Target, a DUF2293 domain-containing protein from Pseudovibrio: MGKTKRQQGVTQALQAQVPFVPYSDALEIRRKANQPHLRKLPGHIAVFLAVTSYVRHQYTDYDQLLDTGLDRDAARYCVAADMETVIADWGGRITAEELLATSQQSGEQDQSILSTNTNDPDKG

Starting binder, a nanobody: EVQLVESGGGLVQPGRSLTLSCAASGFNFGYYVKGWYRQAPGKQRELVAAILAGVTDYADSVKGRFTISRDNAKNSIYLQMNSLRPEDTALYYCAASRPPSGEEYWGQGTQVTVSS

A model of the two together, with the target as the first chain:
Amino acid sequence: MGKTKRQQGVTQALQAQVPFVPYSDALEIRRKANQPHLRKLPGHIAVFLAVTSYVRHQYTDYDQLLDTGLDRDAARYCVAADMETVIADWGGRITAEELLATSQQSGEQDQSILSTNTNDPDKG
Amino acid sequence: EVQLVESGGGLVQPGRSLTLSCAASGFNFGYYVKGWYRQAPGKQRELVAAILAGVTDYADSVKGRFTISRDNAKNSIYLQMNSLRPEDTALYYCAASRPPSGEEYWGQGTQVTVSS
Repeated sequence: MGKTKRQQGVTQALQAQVPFVPYSDALEIRRKANQPHLRKLPGHIAVFLAVTSYVRHQYTDYDQLLDTGLDRDAARYCVAADMETVIADWGGRITAEELLATSQQSGEQDQSILSTNTNDPDKG
Repeated sequence: EVQLVESGGGLVQPGRSLTLSCAASGFNFGYYVKGWYRQAPGKQRELVAAILAGVTDYADSVKGRFTISRDNAKNSIYLQMNSLRPEDTALYYCAASRPPSGEEYWGQGTQVTVSS
């Protein structure tokens, strides 16, 4: 299958956000950005979320911290500086403060569209 | 109690500018993918611009003309629309979503009409 407009947009967003990302990491991040739950998002936003998720799981102790019983907020706090370092090495400018501000801070949940009422997400 | 309220729409001549505002209440806007969408009569709603943590994305038709920005202290986002064209005529919606859950909030929209 040839390149689509979406795939071109994801590639351009990746180059803009982490211009020095290693080739093998870039391949996995592009795959993540095109997964169903991210494909509905604009390319630059999908790439931001894919980069941050990928770095958290592949370049930090996040999963190991969760396995020791640490809650998600604490684990995310513990690894944010390591993530910032990896992203900075890749030429990116995402700070630990931004990573913590945009992470899913509490449980998320699926729900239908609501105009004036909201429930916090409740899935882990 | 959760609300997104758009403002700033109106009737303008081609080539002019408008600034749309969207203020959120009842939730912390910073955790959400925030954006402007538009829907012209007879067309599907389309993304215009989105922002999360300083990262922005734009529809090709508005790149270079429109700028999305945020003010976290005011729990608000803005859309600066320059060099307006008749094809920008639409109802403009502010929206916030939180992946992967798909939680979404939408405003009621503000009309932008670009006509001579």

The site includes the target's H37 to L49 stretch, rich in nonpolar side chains, and a more polar helix end and loop from E98 to D110. Both chains are numbered sequentially, without an antibody scheme. Every structure and outcome here is computed, and nothing is measured in a lab. Each round swaps residues in the incumbent, the best binder so far.

Problem 1. What follows from G30→R in CDR1 with P100→E in CDR3?

Solution. Predicted affinity rises, and both swaps are kept. G30 only grazes the target, whereas R30 forms a salt bridge with target E97. Binder position 100 trades packing on target H37 for a hydrogen bond to Q105. The pose also shifts, and neither swap can be credited alone.

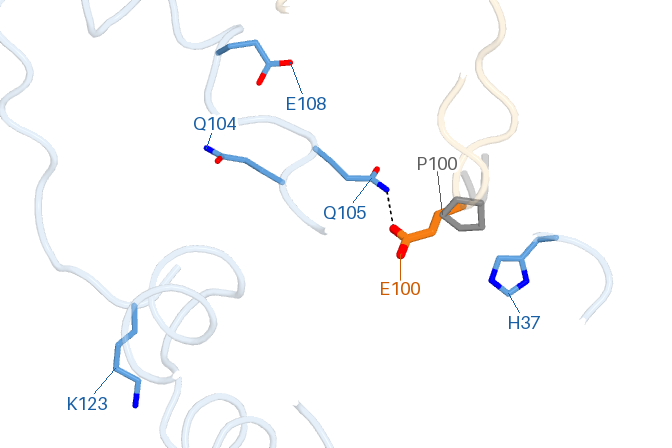
P100→E near target H37, Q104, Q105 and E108, with the old side chain gray, the new orange and target residues blue. Only one of the repeated predictions is pictured each time, with dashes for its possible hydrogen bonds; only those that persist from model to model count as bonds in the text.

Problem 2. How does Y31→L in CDR1 fare with G54→K in CDR2?

Solution. The variant is predicted to bind far more weakly and is dropped. The incumbent's Y31 rests against target A101, Q104 and E108, and its G54 skims target E98. The variant cannot be placed reliably, so contacts cannot assign the blame.

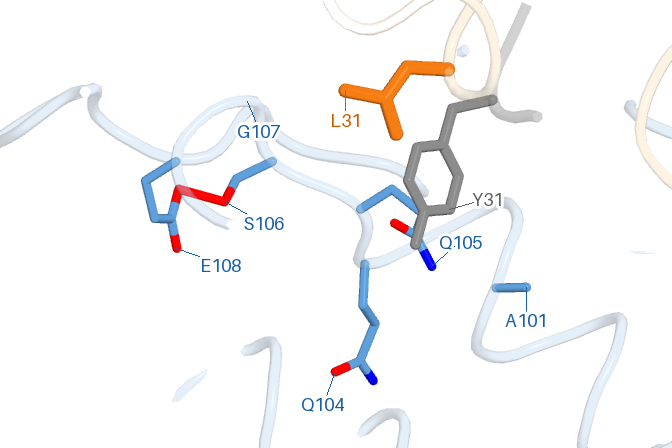
Y31→L near target A101, Q104 and E108.

Problem 3. What about K34→G in CDR1 with S97→Y in CDR3?

Solution. This design is predicted to bind more tightly and becomes the incumbent. Where S97 merely brushes target L41, Y97 lies against K40 and L41 and hydrogen-bonds to the H37 backbone. Binder position 34 has no stable contact before or after. The ring's reach is a plausible cause, though the swaps come together and the pose moves.

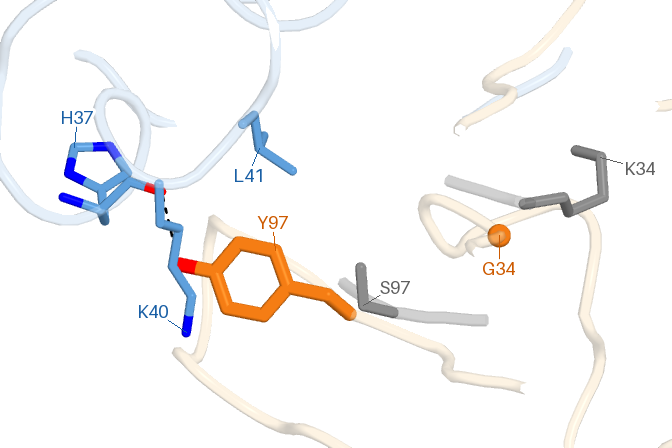
S97→Y and K34→G, with target H37, K40 and L41.

Problem 4. What does Y31→L do alone?

Solution. Predicted affinity rises, and L31 is carried forward. Leucine keeps tyrosine's packing on target T102, S103 and Q104 but gives up hydrogen bonds to S103 and E108. In the shifted pose, binder R30 bonds to the target's S103 backbone, so the smaller residue may let its neighbor settle. Suspicion for round 2 now falls on G54→K, although the background differs.

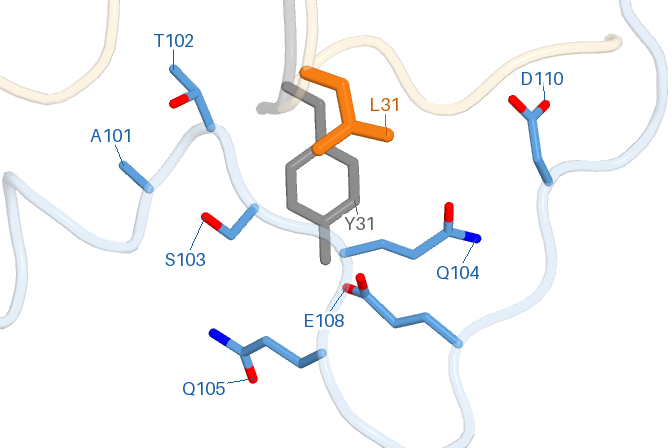
Y31→L near target T102, S103, Q104 and E108.

Problem 5. What is the effect of D57→L in CDR2?

Solution. Predicted affinity falls sharply, so D57 stays. The aspartate sits against target P42 and H44, hydrogen-bonding to the G43 and H44 backbone and the H44 side chain. Leucine's side chain cannot make such bonds, a likely explanation, though the variant yields no trustworthy pose.

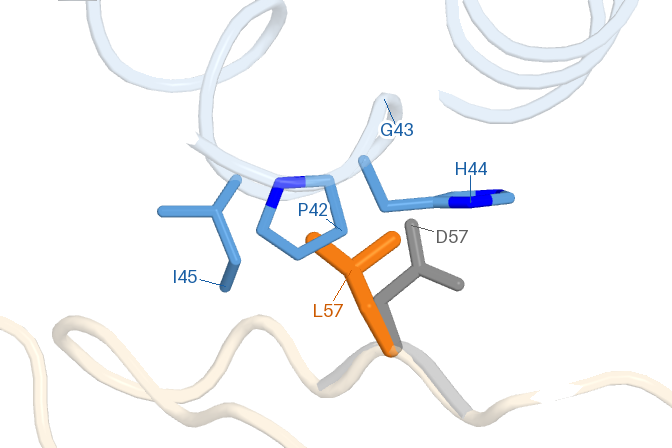
D57→L laid onto the earlier design's pose, with target P42, G43, H44 and I45.

Problem 6. What happens on reverting R30→G?

Solution. Binding is predicted to be much weaker, and the incumbent stands. By now R30 packs against target A101, hydrogen-bonds to the A101 and S103 backbone, and pairs with the charge of E108. Glycine leaves only a faint touch on A101. This lone swap isolates the arginine's value in the current design.

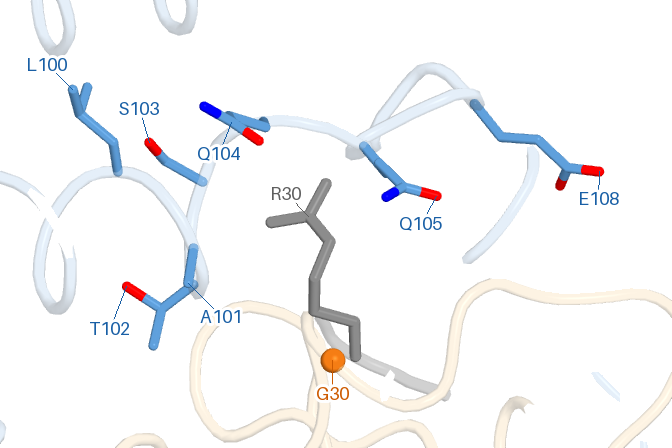
R30→G near target A101, S103 and E108.

Problem 7. How do N28→K and L31→S, both in CDR1, fare together?

Solution. Predicted affinity falls steeply, and neither is kept. N28 hardly reaches target E108 and D110, and K28 finds no lasting partner. S31 loses leucine's packing along target T102 to Q104, while binder R30 loses its backbone bonds as the pose moves. Serine may be too small here, but the lysine could contribute.

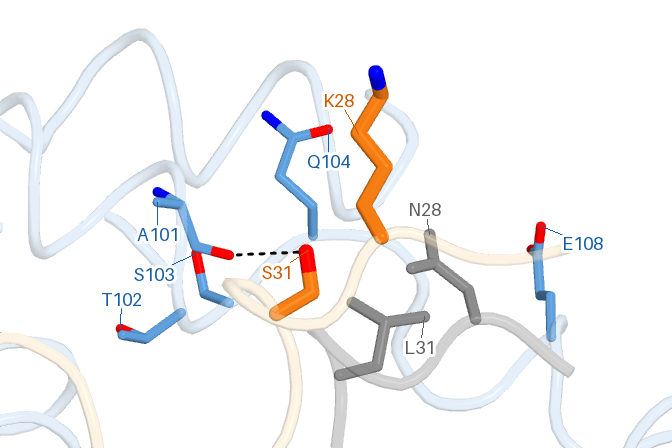
L31→S and N28→K, with target T102, S103, Q104 and E108.

Problem 8. What comes of D57→S?

Solution. The variant is predicted to bind more weakly and is set aside. Serine still touches target P42 but loses the hydrogen bonds to G43 and H44. Polarity alone seems insufficient without aspartate's reach or charge.

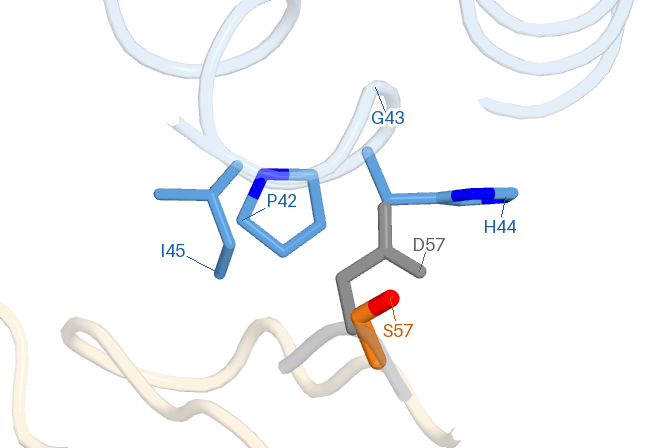
D57→S beside target P42, G43 and H44.

Problem 9. How does Y97→V compare with the incumbent?

Solution. Predicted affinity falls, so Y97 remains. Valine preserves contact with target L41 but loses K40 and the bond to the H37 backbone, as expected of a short side chain with no hydroxyl.

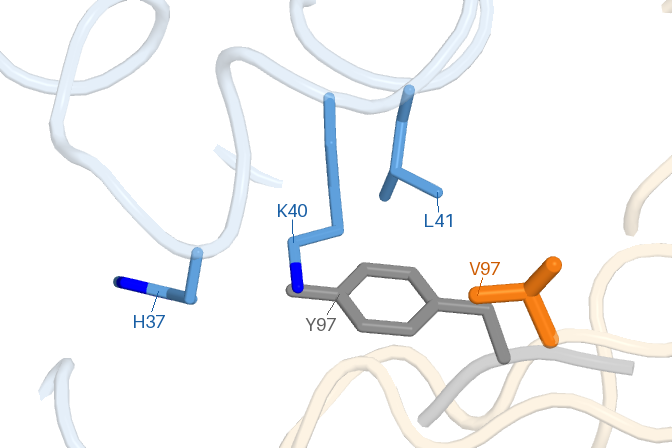
Y97→V beside target H37, K40 and L41.

Problem 10. What results from V33→M in CDR1 with D57→V?

Solution. The pair is rejected, with a large fall in predicted affinity. M33 adds target P42 to valine's contacts with L41 and I45. V57 meets target P42 and I45 but forfeits aspartate's hydrogen bonds. Rounds 5 and 8 point to that loss, without clearing methionine.

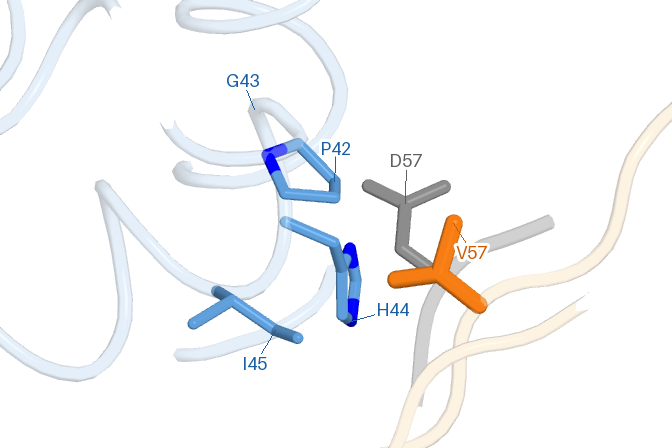
D57→V beside target P42, G43, H44 and I45.

Problem 11. What if R30→I accompanies L52→Y in CDR2?

Solution. The design is predicted to bind far more weakly, and the incumbent holds. I30 only grazes target A101 and T102, losing arginine's hydrogen bonds and salt bridge. Y52 contacts target I45, F48, L49 and T102, just as leucine does. Given round 6, losing arginine could suffice, so tyrosine's own effect is unclear.

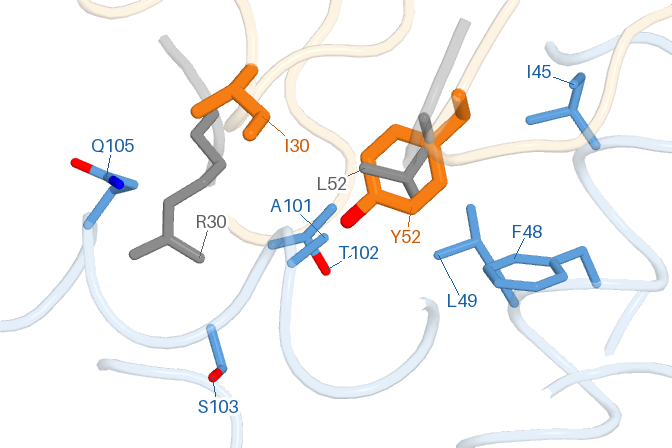
L52→Y and R30→I, with target I45, F48, L49, A101 and T102.

Problem 12. What does E103→Y in CDR3 do?

Solution. Predicted affinity is essentially unchanged, and the swap is not adopted. Binder E103 has no steady partner, and tyrosine barely reaches target S112 and N117. A ring at this fringe apparently adds little.

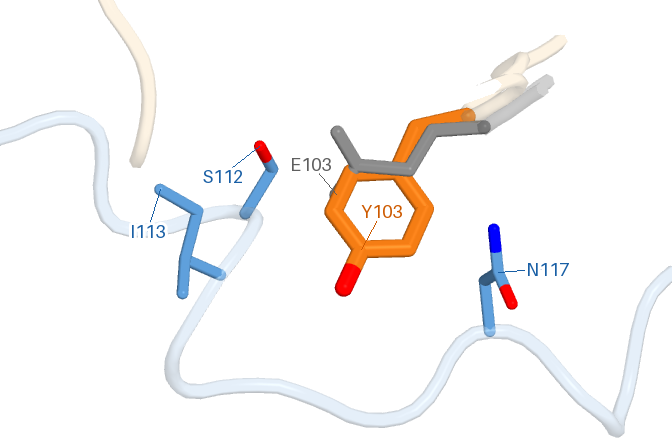
E103→Y near target S112, I113 and N117.

Problem 13. How does V33→I fare?

Solution. Predicted binding stays about level, so V33 is retained. Both residues rest on target L41 and I45, suggesting room for the extra carbon but no reward. Elsewhere, binder Y97 moves its hydrogen bond from target H37 to K40.

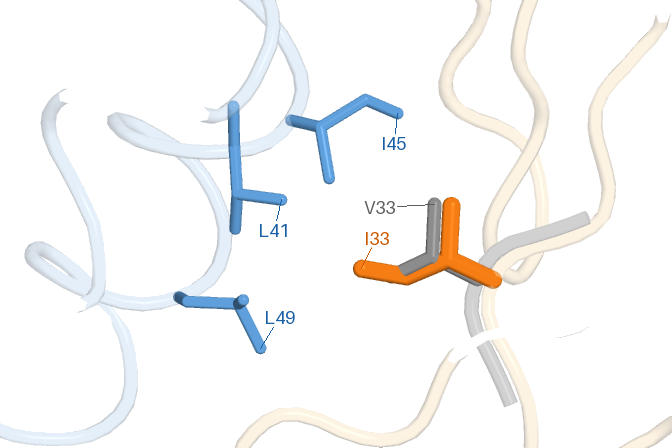
V33→I beside target L41, I45 and L49.

Problem 14. What follows from L52→T with S101→T in CDR3?

Solution. Predicted affinity falls a long way, and both are discarded. T52 keeps target I45 and F48 but loses L49 and T102, and the pose shifts. Binder position 101 goes from no stable contact to a glancing one with target Q109. Poorer coverage of the nonpolar patch is the likelier cause, though it is not isolated.

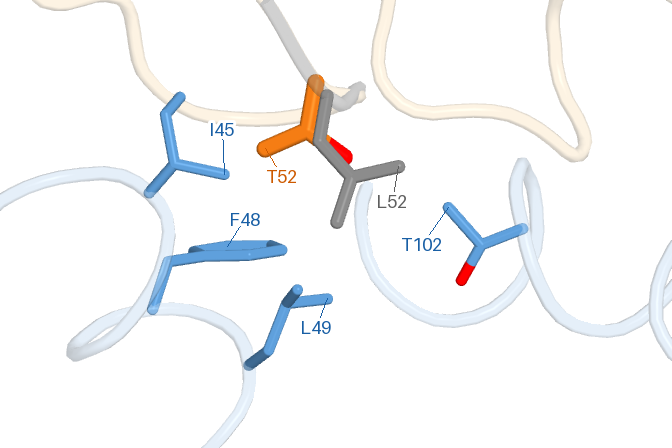
L52→T beside target I45, F48, L49 and T102.

Problem 15. What is the effect of Y97→W?

Solution. The nanobody is predicted to bind more weakly, so tyrosine stays. Like valine, tryptophan holds target L41 but loses K40 and the H37 backbone bond. With a smaller and a larger residue both falling short, tyrosine's shape and hydroxyl seem to matter more than bulk.

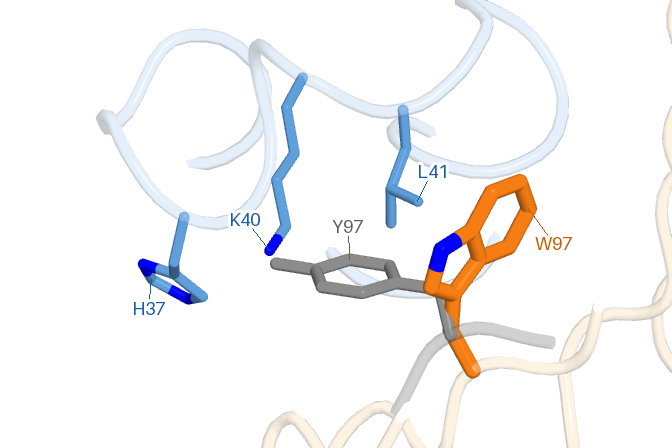
Y97→W beside target H37, K40 and L41.

Problem 16. What happens when L31→Y joins L52→I?

Solution. Predicted affinity falls, leaving the incumbent in place. In a shifted pose, Y31 lies on target A101 and Q105 instead of T102 to Q104, and I52 loses target L49. Binder R30 also loses its backbone bonds. Round 4 implicates the tyrosine, but either swap may contribute.

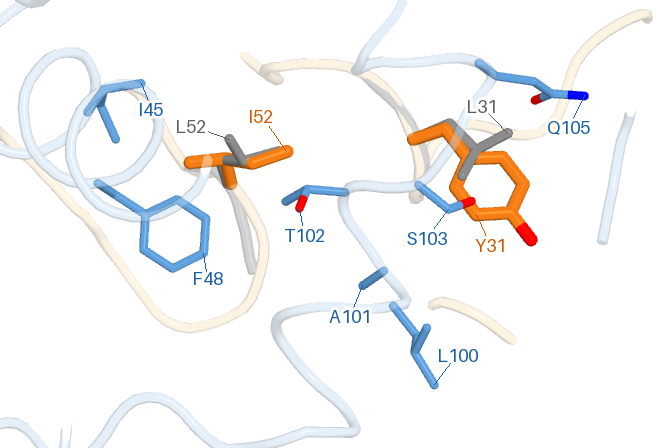
L31→Y and L52→I, with the old binder laid onto the new pose, near target I45, F48, A101, T102 and Q105.

Problem 17. What does D57→N do?

Solution. The variant is predicted to bind more weakly and is not kept. Asparagine retains the packing on target P42 and H44 and the hydrogen bonds to H44, but loses the G43 backbone bond. Replacing an acceptor oxygen with a donor group, and removing the charge, plausibly explains the loss.

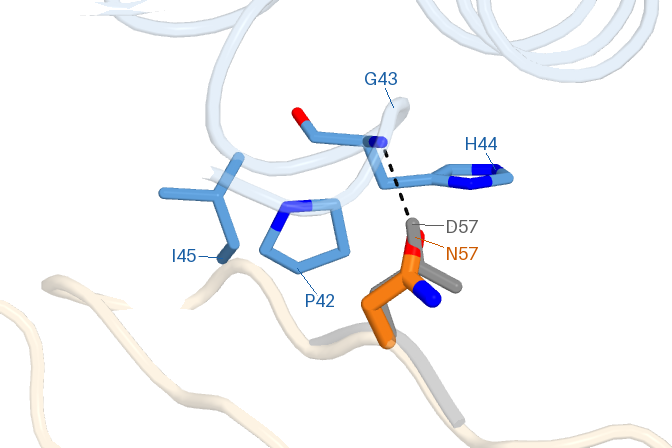
D57→N beside target P42, G43 and H44.

The best design overall comes from round 4 and carries G30→R, Y31→L, K34→G, S97→Y and P100→E. It is predicted to bind far more tightly than the start, with a confidently modelled interface.

Its sequence is: EVQLVESGGGLVQPGRSLTLSCAASGFNFRLYVGGWYRQAPGKQRELVAAILAGVTDYADSVKGRFTISRDNAKNSIYLQMNSLRPEDTALYYCAAYRPESGEEYWGQGTQVTVSS

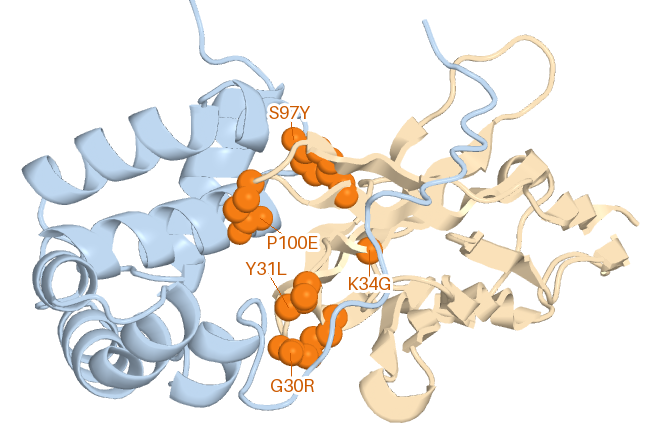
The whole final complex, with the target pale blue, the binder pale orange and side chains that differ from the start as orange spheres.

The predictions favor a nonpolar center flanked by well-placed polar groups. At the center, binder L52 covers target I45, F48, L49 and T102, while valine or isoleucine at binder position 33 covers target L41 and I45. Around it, the favored binder residues are aspartate at 57 for target G43 and H44, tyrosine at 97 for target H37, K40 and L41, and arginine at 30 with leucine at 31 for the target's A101 to E108 stretch. Salt bridges from binder D60 and E104 to target K5 and K40, respectively, are modelled but not probed by any swap.

The predictions argue against replacing binder D57, even with asparagine, removing R30, or exchanging Y97 for valine or tryptophan. Serine at binder position 31, threonine at 52 and lysine at 54 also look unfavorable, though each appears only alongside another swap.